The target is a DNA-binding helix-turn-helix protein from Hungatella, possibly just one domain of it.

Target sequence: MGKNRIYSLRRQKKIPQALLGDLLGVSQQTVSKIESQPIPDISSELLCRIADYFGVTADYLMERSEQSCDFNFADMDPREIGECLTPADKKMWLEMGIRLAGNEFMAKHKKKSGK

Starting minibinder sequence: SAELHRQIRSILQEMFRLSDQADRQVDALAARHNREMAAARARGKGGRAEQRRLKRRLFRGWLAIMADLERQLQPLIRRFNAVARRLVAEHRAS

The predicted pose of the binder on its target:
């Protein structure tokens, strides 16, 4: 049993807890607490901000949906690629897609600080 | 073809190797930051300037790691897409 989906996304996108806390306006300790809860006990406003920063839905973060991935680096229909890959290669491909989606976080962080 | 599948796997494996390396760099950056931030906070008001400096350093360090990772991944992404196009074309022809 691992940490929740907020933890997993933060790790996959390589964001330090302290940096995420600074972005969200909460302490690093609060980020750690949020990540350790099976269902995060946080306001809907904070949940939506977190969802927006990671480019996922609030339903995904609350484990009410299984869809989270956007295939950032494929330049053709992802379904066609997936049908040609072995199950193992498809799993690797999907995971790498999640990791590369970090551009959404950078865009939001840059925009916020540039205002 | 078996060759195209091997190329796909090799590209993905290298991308994961680079990603894992960046994870280690971020983890080391974060661990150092956490130690020095704790020390700065223990100094109270005398440590507030250091806290601000450390936050800037964390952000700049993280940006540098991510920019370097992106630079290294770009050619692999281009190669992945080229091989994937050939693999899909083969699949359609069969």
């Amino acid at each position: 049993m691992g940490k929740n989906r907020i933890y997993s996304l933060r790790r996959q996108k390589k964001i330090p807890q302290a940096l995420l806390g600074d972005l969200l306006g909460v302490s690093q300790q609060t980020v750690s607490k949020i990540e350790s809860q099976p269902i995060p006990d946080i306001s809907s406003e904070l949940l939506c901000r977190i969802a927006d920063y990671f480019g996922v839905t609030a339903d995904y973060l609350m484990e009410r949906s299984e869809q989270s991935c956007d295939f950032n680096f494929a330049d053709m229909d992802p379904r066609e690629i997936g049908e040609c890959l072995t199950p193992a290669d498809k799993k690797m491909w999907l995971e790498m897609g999640i990791r590369l989606a970090g551009n959404e976080f950078m865009a939001k962080h840059k925009k916020k600080s540039g205002k | 073809s078996a060759e195209l599948h091997r190329q796909i796997r090799s590209i993905l494996q290298e991308m994961f190797r680079l990603s894992d390396q960046a994870d280690r760099q971020v983890d080391a950056l974060a661990a150092r930051h956490n130690r020095e931030m704790a020390a700065a906070r223990a100094r109270g008001k005398g440590g507030r300037a250091e806290q601000r400096r450390l936050k800037r350093r964390l952000f700049r360090g993280w940006l540098a790691i991510m920019a370097d990772l992106e630079r290294q991944l770009q050619p692999l992404i281009r190669r992945f897409n080229a091989v994937a196009r050939r693999l899909v074309a083969e699949h359609r022809a069969s």

Every structure and outcome described here is a computed prediction, and none has been measured.

The first candidate makes two replacements in the binder's first helix, L12F and N34D. L12 rests against the target's M92 and W93, while N34 only grazes its A18 and Q28. The candidate ranks higher and becomes the current lead. F12 keeps the leucine's partners and also reaches target F73, D34 stays peripheral, and binder F59 loses contact with target H109. The larger ring may fill the hydrophobic patch better, but either replacement could be responsible.

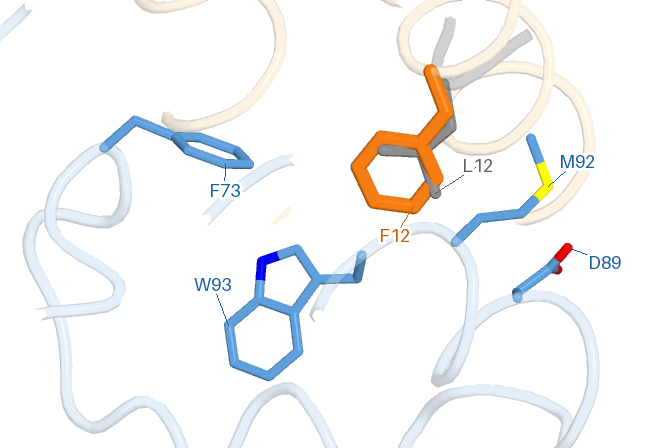
L12F beside target F73, D89, M92 and W93, with the old side chain in gray, the new one in orange and target residues in blue. These views use one predicted model apiece and draw its polar contacts as dashes; the description keeps to bonds found in a majority of the models.

Next come R9N and W62L. R9 forms a salt bridge with target D89. W62, in the second helix, hydrogen-bonds to the backbone of target K14 and lies against I15, P16 and L19. This pair ranks far lower, and no reliable binding pose emerges. Asparagine lacks arginine's charge, and leucine has neither tryptophan's broad ring nor its hydrogen-bond donor, so either loss could matter.

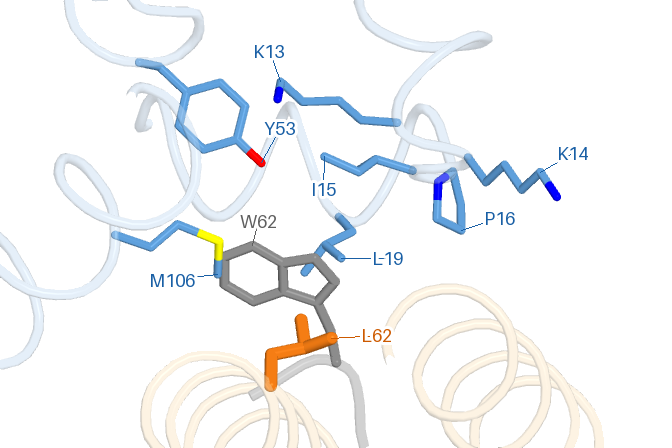
W62L with target residues including K14, I15, P16 and L19.

M15I and F80L alter both helices. M15 touches target F73 and M96, and F80 sits among the target's F73, A74, I81 and W93. The ranking is about the same, and neither is kept. I15 retains only M96, while L80 meets F73, W93 and M96. Binder A84 gains target M76, though binder S19 and I77 lose target R99 and F73, respectively. The hydrophobic cluster seems able to repack around other nonpolar shapes.

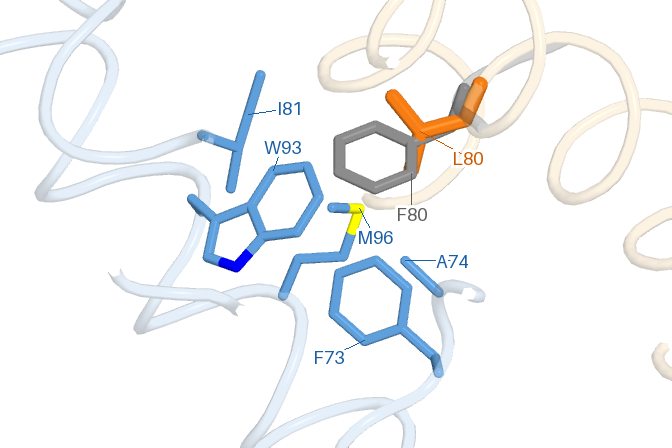
F80L among target F73, A74, I81, W93 and M96.

F59Y adds a hydroxyl to a second-helix ring that leans on target L19. It ranks level with the current lead, which stays. Y59 makes the same contact, and the hydroxyl finds no apparent partner.

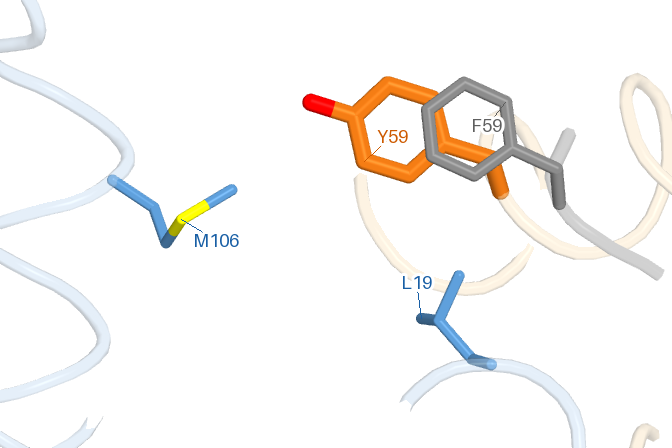
F59Y near target L19 and M106.

Another candidate combines F12L with S19D. F12 contacts target F73, M92 and W93, and S19, further along the first helix, hydrogen-bonds to target K14 and R99. The ranking hardly moves, so the current lead stands. L12 gives up F73 and binder H5 loses its hydrogen bond to the backbone of target C84, but D19 forms salt bridges with K14 and R99. Gains and losses may cancel, or both replacements may matter little.

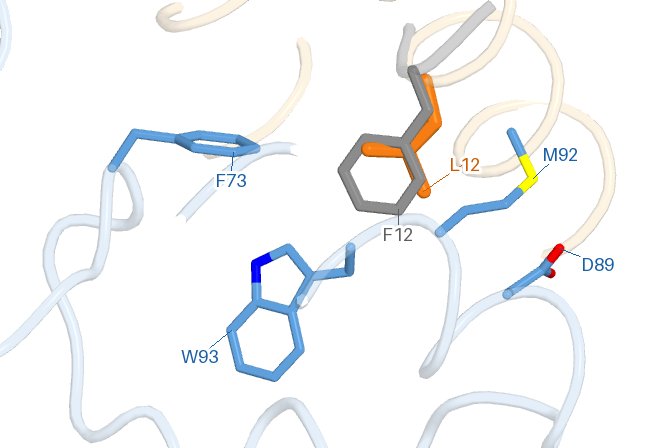
F12L beside target F73, D89, M92 and W93.

D27V and V88D swap acidic and hydrophobic character at distant sites. D27, in the first helix, pairs with target R11, and V88, late in the second, nestles against target M76, E80 and I81. The result ranks far lower, with no dependable pose. Valine cannot keep the salt bridge, and aspartate would put a negative charge beside E80 and nonpolar side chains. Both are plausible causes.

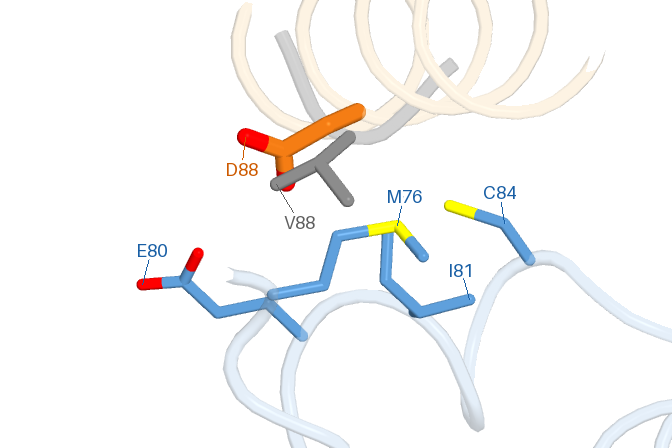
V88D with target M76, E80, I81 and C84.

F16V shrinks a first-helix side chain that spans target M92, E95, M96 and R99. Its rank is essentially unchanged, and it is not adopted. V16 touches only M96, and binder M15 moves from target M96 to L100. The ring's wide reach appears to be dispensable.

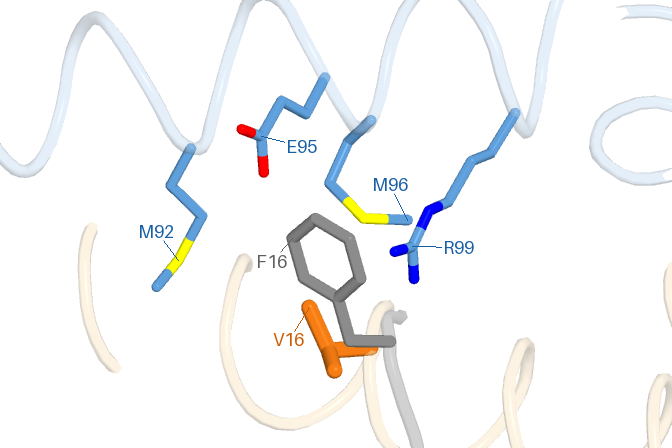
F16V facing target M92, E95, M96 and R99.

D27V returns, this time with L58F. D27 is the partner of target R11, and L58, in the second helix, fits against target P16, A18 and L19. The candidate ranks far lower and cannot be placed on the target with confidence. Both candidates carrying D27V lose their pose, which suggests the salt bridge matters. D27V is never tried alone, however, and the bulkier F58 could also crowd its site.

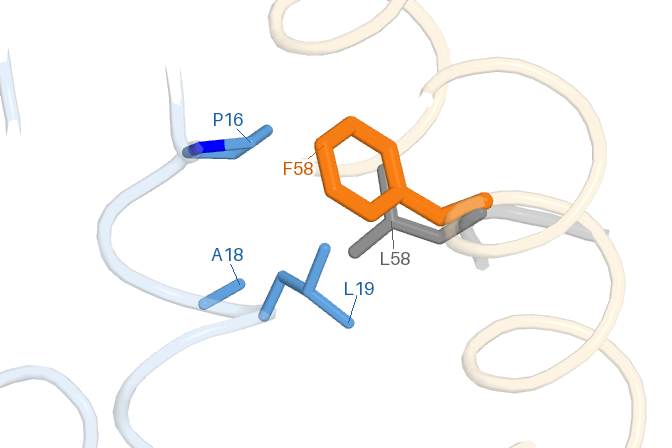
L58F near target P16, A18 and L19, with the variant laid onto the earlier design's pose.

K55A trims a second-helix lysine that lies along target D22 and forms a salt bridge with it. This ranks lower than the current lead. A55 scarcely reaches D22, so the likely cost is the loss of the charge pair and the packing around it.

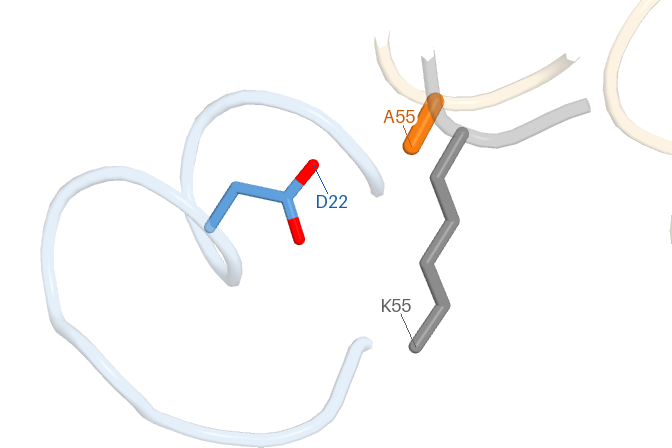
K55A opposite target D22.

D34Q puts a longer, neutral side chain where the binder's aspartate brushes target A18 and Q28. The ranking drops. Q34 makes only glancing contact with Q28, and such faint contacts do not explain the result.

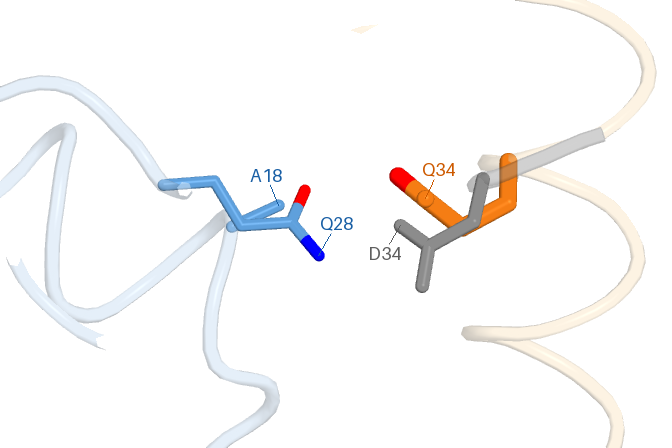
D34Q near target A18 and Q28.

One helical turn earlier, A30S adds a hydroxyl to an alanine resting on target P16. The candidate ranks about the same and is set aside. S30 only skims target P16 and Q17, suggesting that this edge position accepts either small residue.

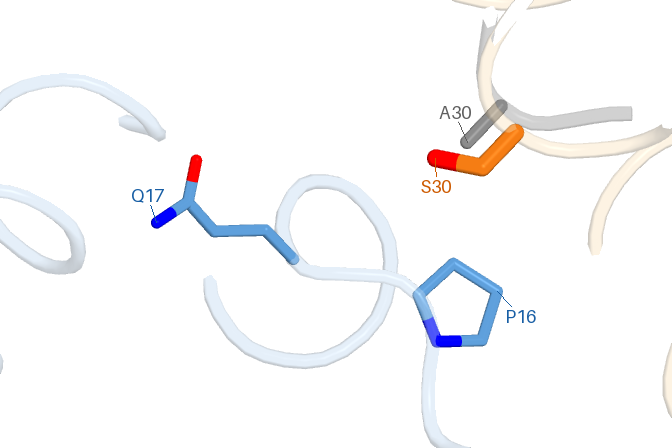
A30S beside target P16 and Q17.

E70R and A84H both fall in the second helix, where E70 forms a salt bridge with target K110 and A84 sits against target I81. Together they rank far lower. R70 loses the bridge and just grazes target L100, A101 and E104, while H84 meets target M76 and L85. Polar links also vanish between binder H5, D20 and N81 and target C84, R99 and D75, respectively. The charge reversal, the added bulk at 84, or both may be unsettling the fit.

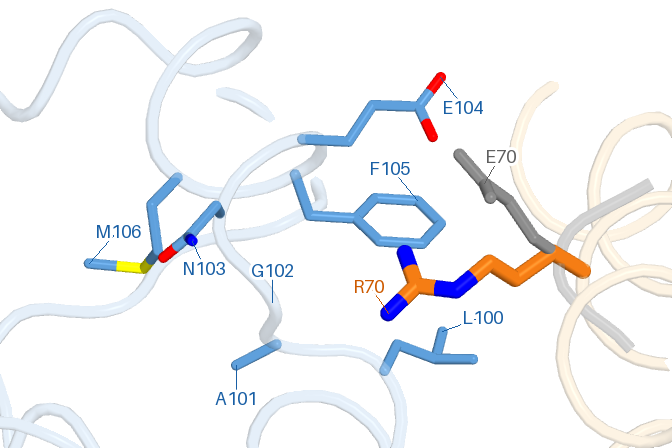
E70R beside the target stretch from L100 to M106.

F16L revisits the binder phenylalanine that covers target M92, E95, M96 and R99. It ranks higher and is carried forward in the current lead. L16 keeps M92, M96 and R99 but lets go of E95. Since valine makes no difference here, leucine may offer a useful middle size, with more reach than valine and less bulk than the ring. It also suits a helix better than valine does.

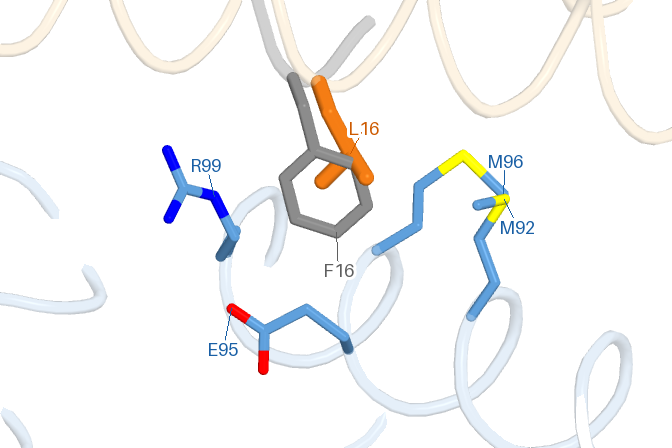
F16L facing target M92, E95, M96 and R99.

R9E reverses the charge of the binder arginine paired with target D89. The candidate ranks lower. E9 is left barely in contact with D89, and binder L87 comes away from target C84. An attraction has probably turned into a repulsion between two acids.

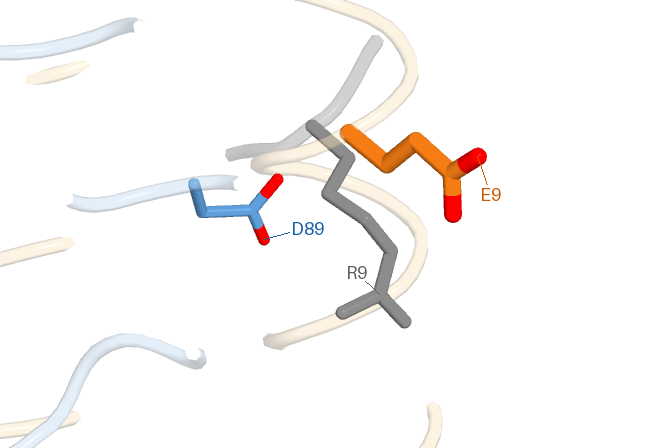
R9E opposite target D89.

R9M is then paired with A84N, changing the partner of target D89 and the alanine against target I81. These replacements also rank lower, and the pose shifts. M9 has no stable target contact and N84 hardly meets I81. Binder M15 and I77 lose target F73, and binder L73 loses target L100. The result fits a need for positive charge at position 9, although a larger, polar residue at 84 may contribute.

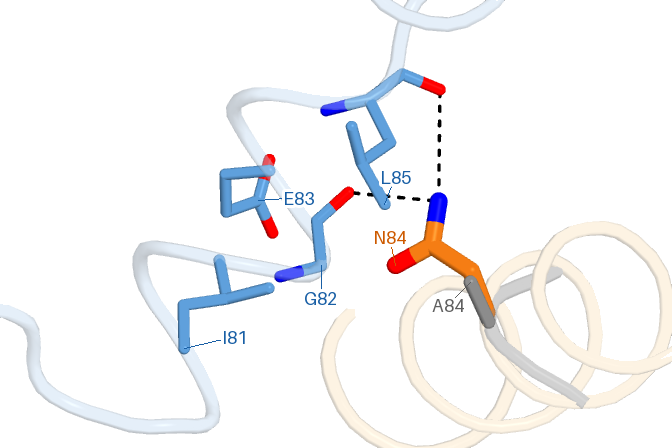
A84N near target I81, G82, E83 and L85, with the old binder laid onto the new pose.

L87E and R92W alter the end of the second helix, where L87 touches target C84 and R92 forms a salt bridge with target E80. The candidate ranks below the current lead and adopts a different pose. Neither new residue holds a lasting contact with the target. The original pair may help position this end of the binder, though their separate roles are unresolved.

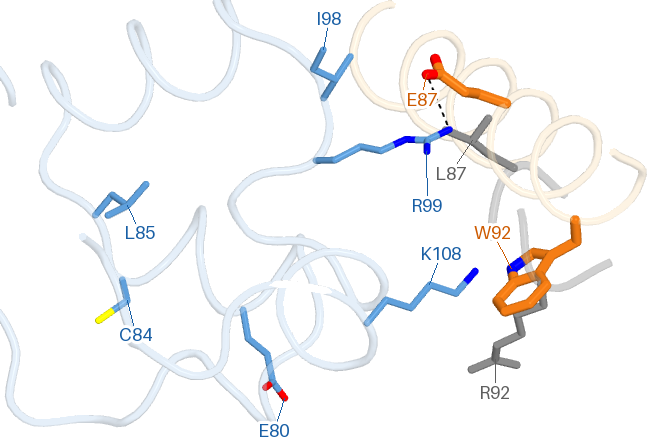
L87E and R92W with target residues including E80, C84 and L85.

D34V replaces an aspartate that, in the current lead, hydrogen-bonds to target Q28. It ranks lower. V34 only brushes Q28, and its side chain cannot form that bond. Glutamine also fares poorly here, so aspartate's short reach or its charge may matter more than polarity alone.

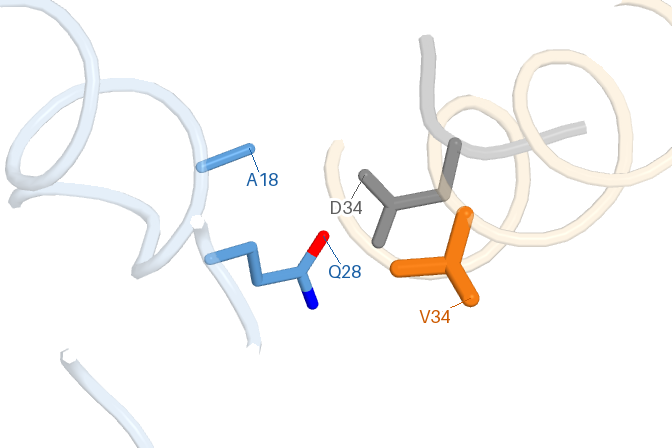
D34V near target A18 and Q28.

F59P puts proline into the second helix in place of the ring against target L19. The ranking stays roughly where it is, and the current lead is retained. P59 makes little contact with L19, and binder K55 loses its packing and salt bridge with target D22. Given the result for K55A and proline's tendency to disrupt helices, the contacts do not account for this tolerance.

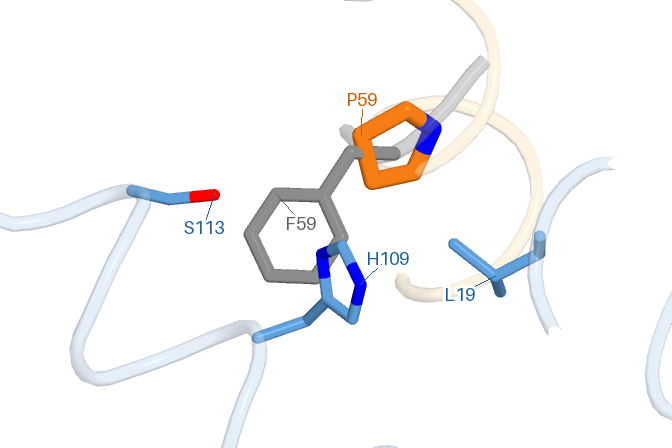
F59P near target L19, H109 and S113.

L73I changes the branching of a second-helix leucine that touches target L100 and N103. This candidate ranks higher and takes over as the current lead. I73 keeps only L100, but binder L69 now reaches L100 too, and binder F59 regains target H109. The benefit may come from neighboring side chains settling more closely against the target.

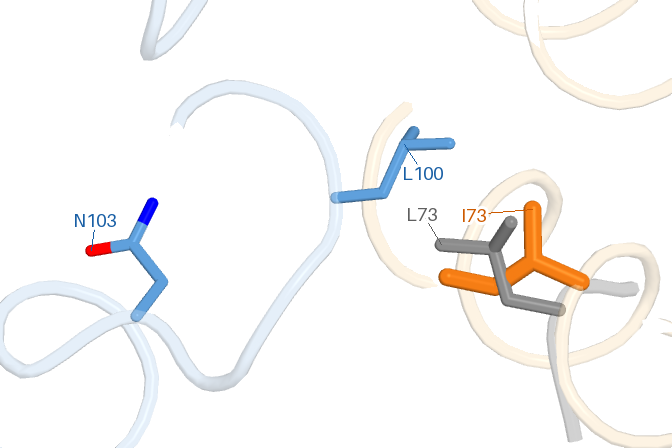
L73I beside target L100 and N103.

The best design overall carries L12F, F16L, N34D and L73I. It ranks far higher than the starting design, and its interface is predicted with confidence.

Final sequence: SAELHRQIRSIFQEMLRLSDQADRQVDALAARHDREMAAARARGKGGRAEQRRLKRRLFRGWLAIMADLERQIQPLIRRFNAVARRLVAEHRAS

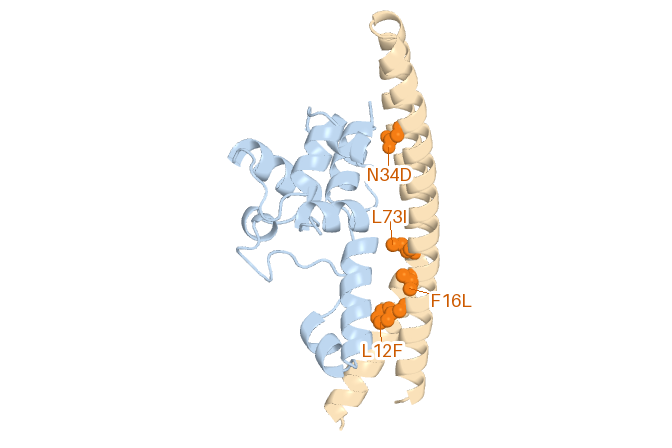
The final complex, with the target in pale blue, the binder in pale orange and side chains that differ from the start as orange spheres.

The predictions favor a binder that covers the target's F73, M92, W93, M96 and L100 with hydrophobic side chains at positions 12, 15, 16, 73, 77 and 80. Leucine does best of the residues tried at 16, and isoleucine beats leucine at 73. Phenylalanine at 12 belongs to the best design, though its own contribution is unproven. Binder L58 and W62 cover the target's P16 and L19, with W62 also bonding to the backbone of K14, while binder A84, L87 and V88 cover the area around target I81 and C84. Keeping these sizes and chemistries is the cautious choice, although each is tested only in a paired replacement. Binder positions 30 and 59 appear more forgiving.

Around these patches, the predictions favor complementary charges. Single replacements support binder R9 opposite target D89, K55 opposite target D22, and aspartate at 34 near target Q28. The evidence is less direct for binder D27 with target R11 and R92 with target E80, and the links from binder D20, D23 and R85 to target R99, K14 and D75 are present but never tested by replacement. The clearest things to avoid are an acid at binder position 9, alanine at 55, and glutamine or valine at 34. Removing the acid at 27, reversing the charge at 70, shrinking W62, enlarging 58 or 84, and placing acids at 87 or 88 all occur in lower-ranking pairs and deserve caution.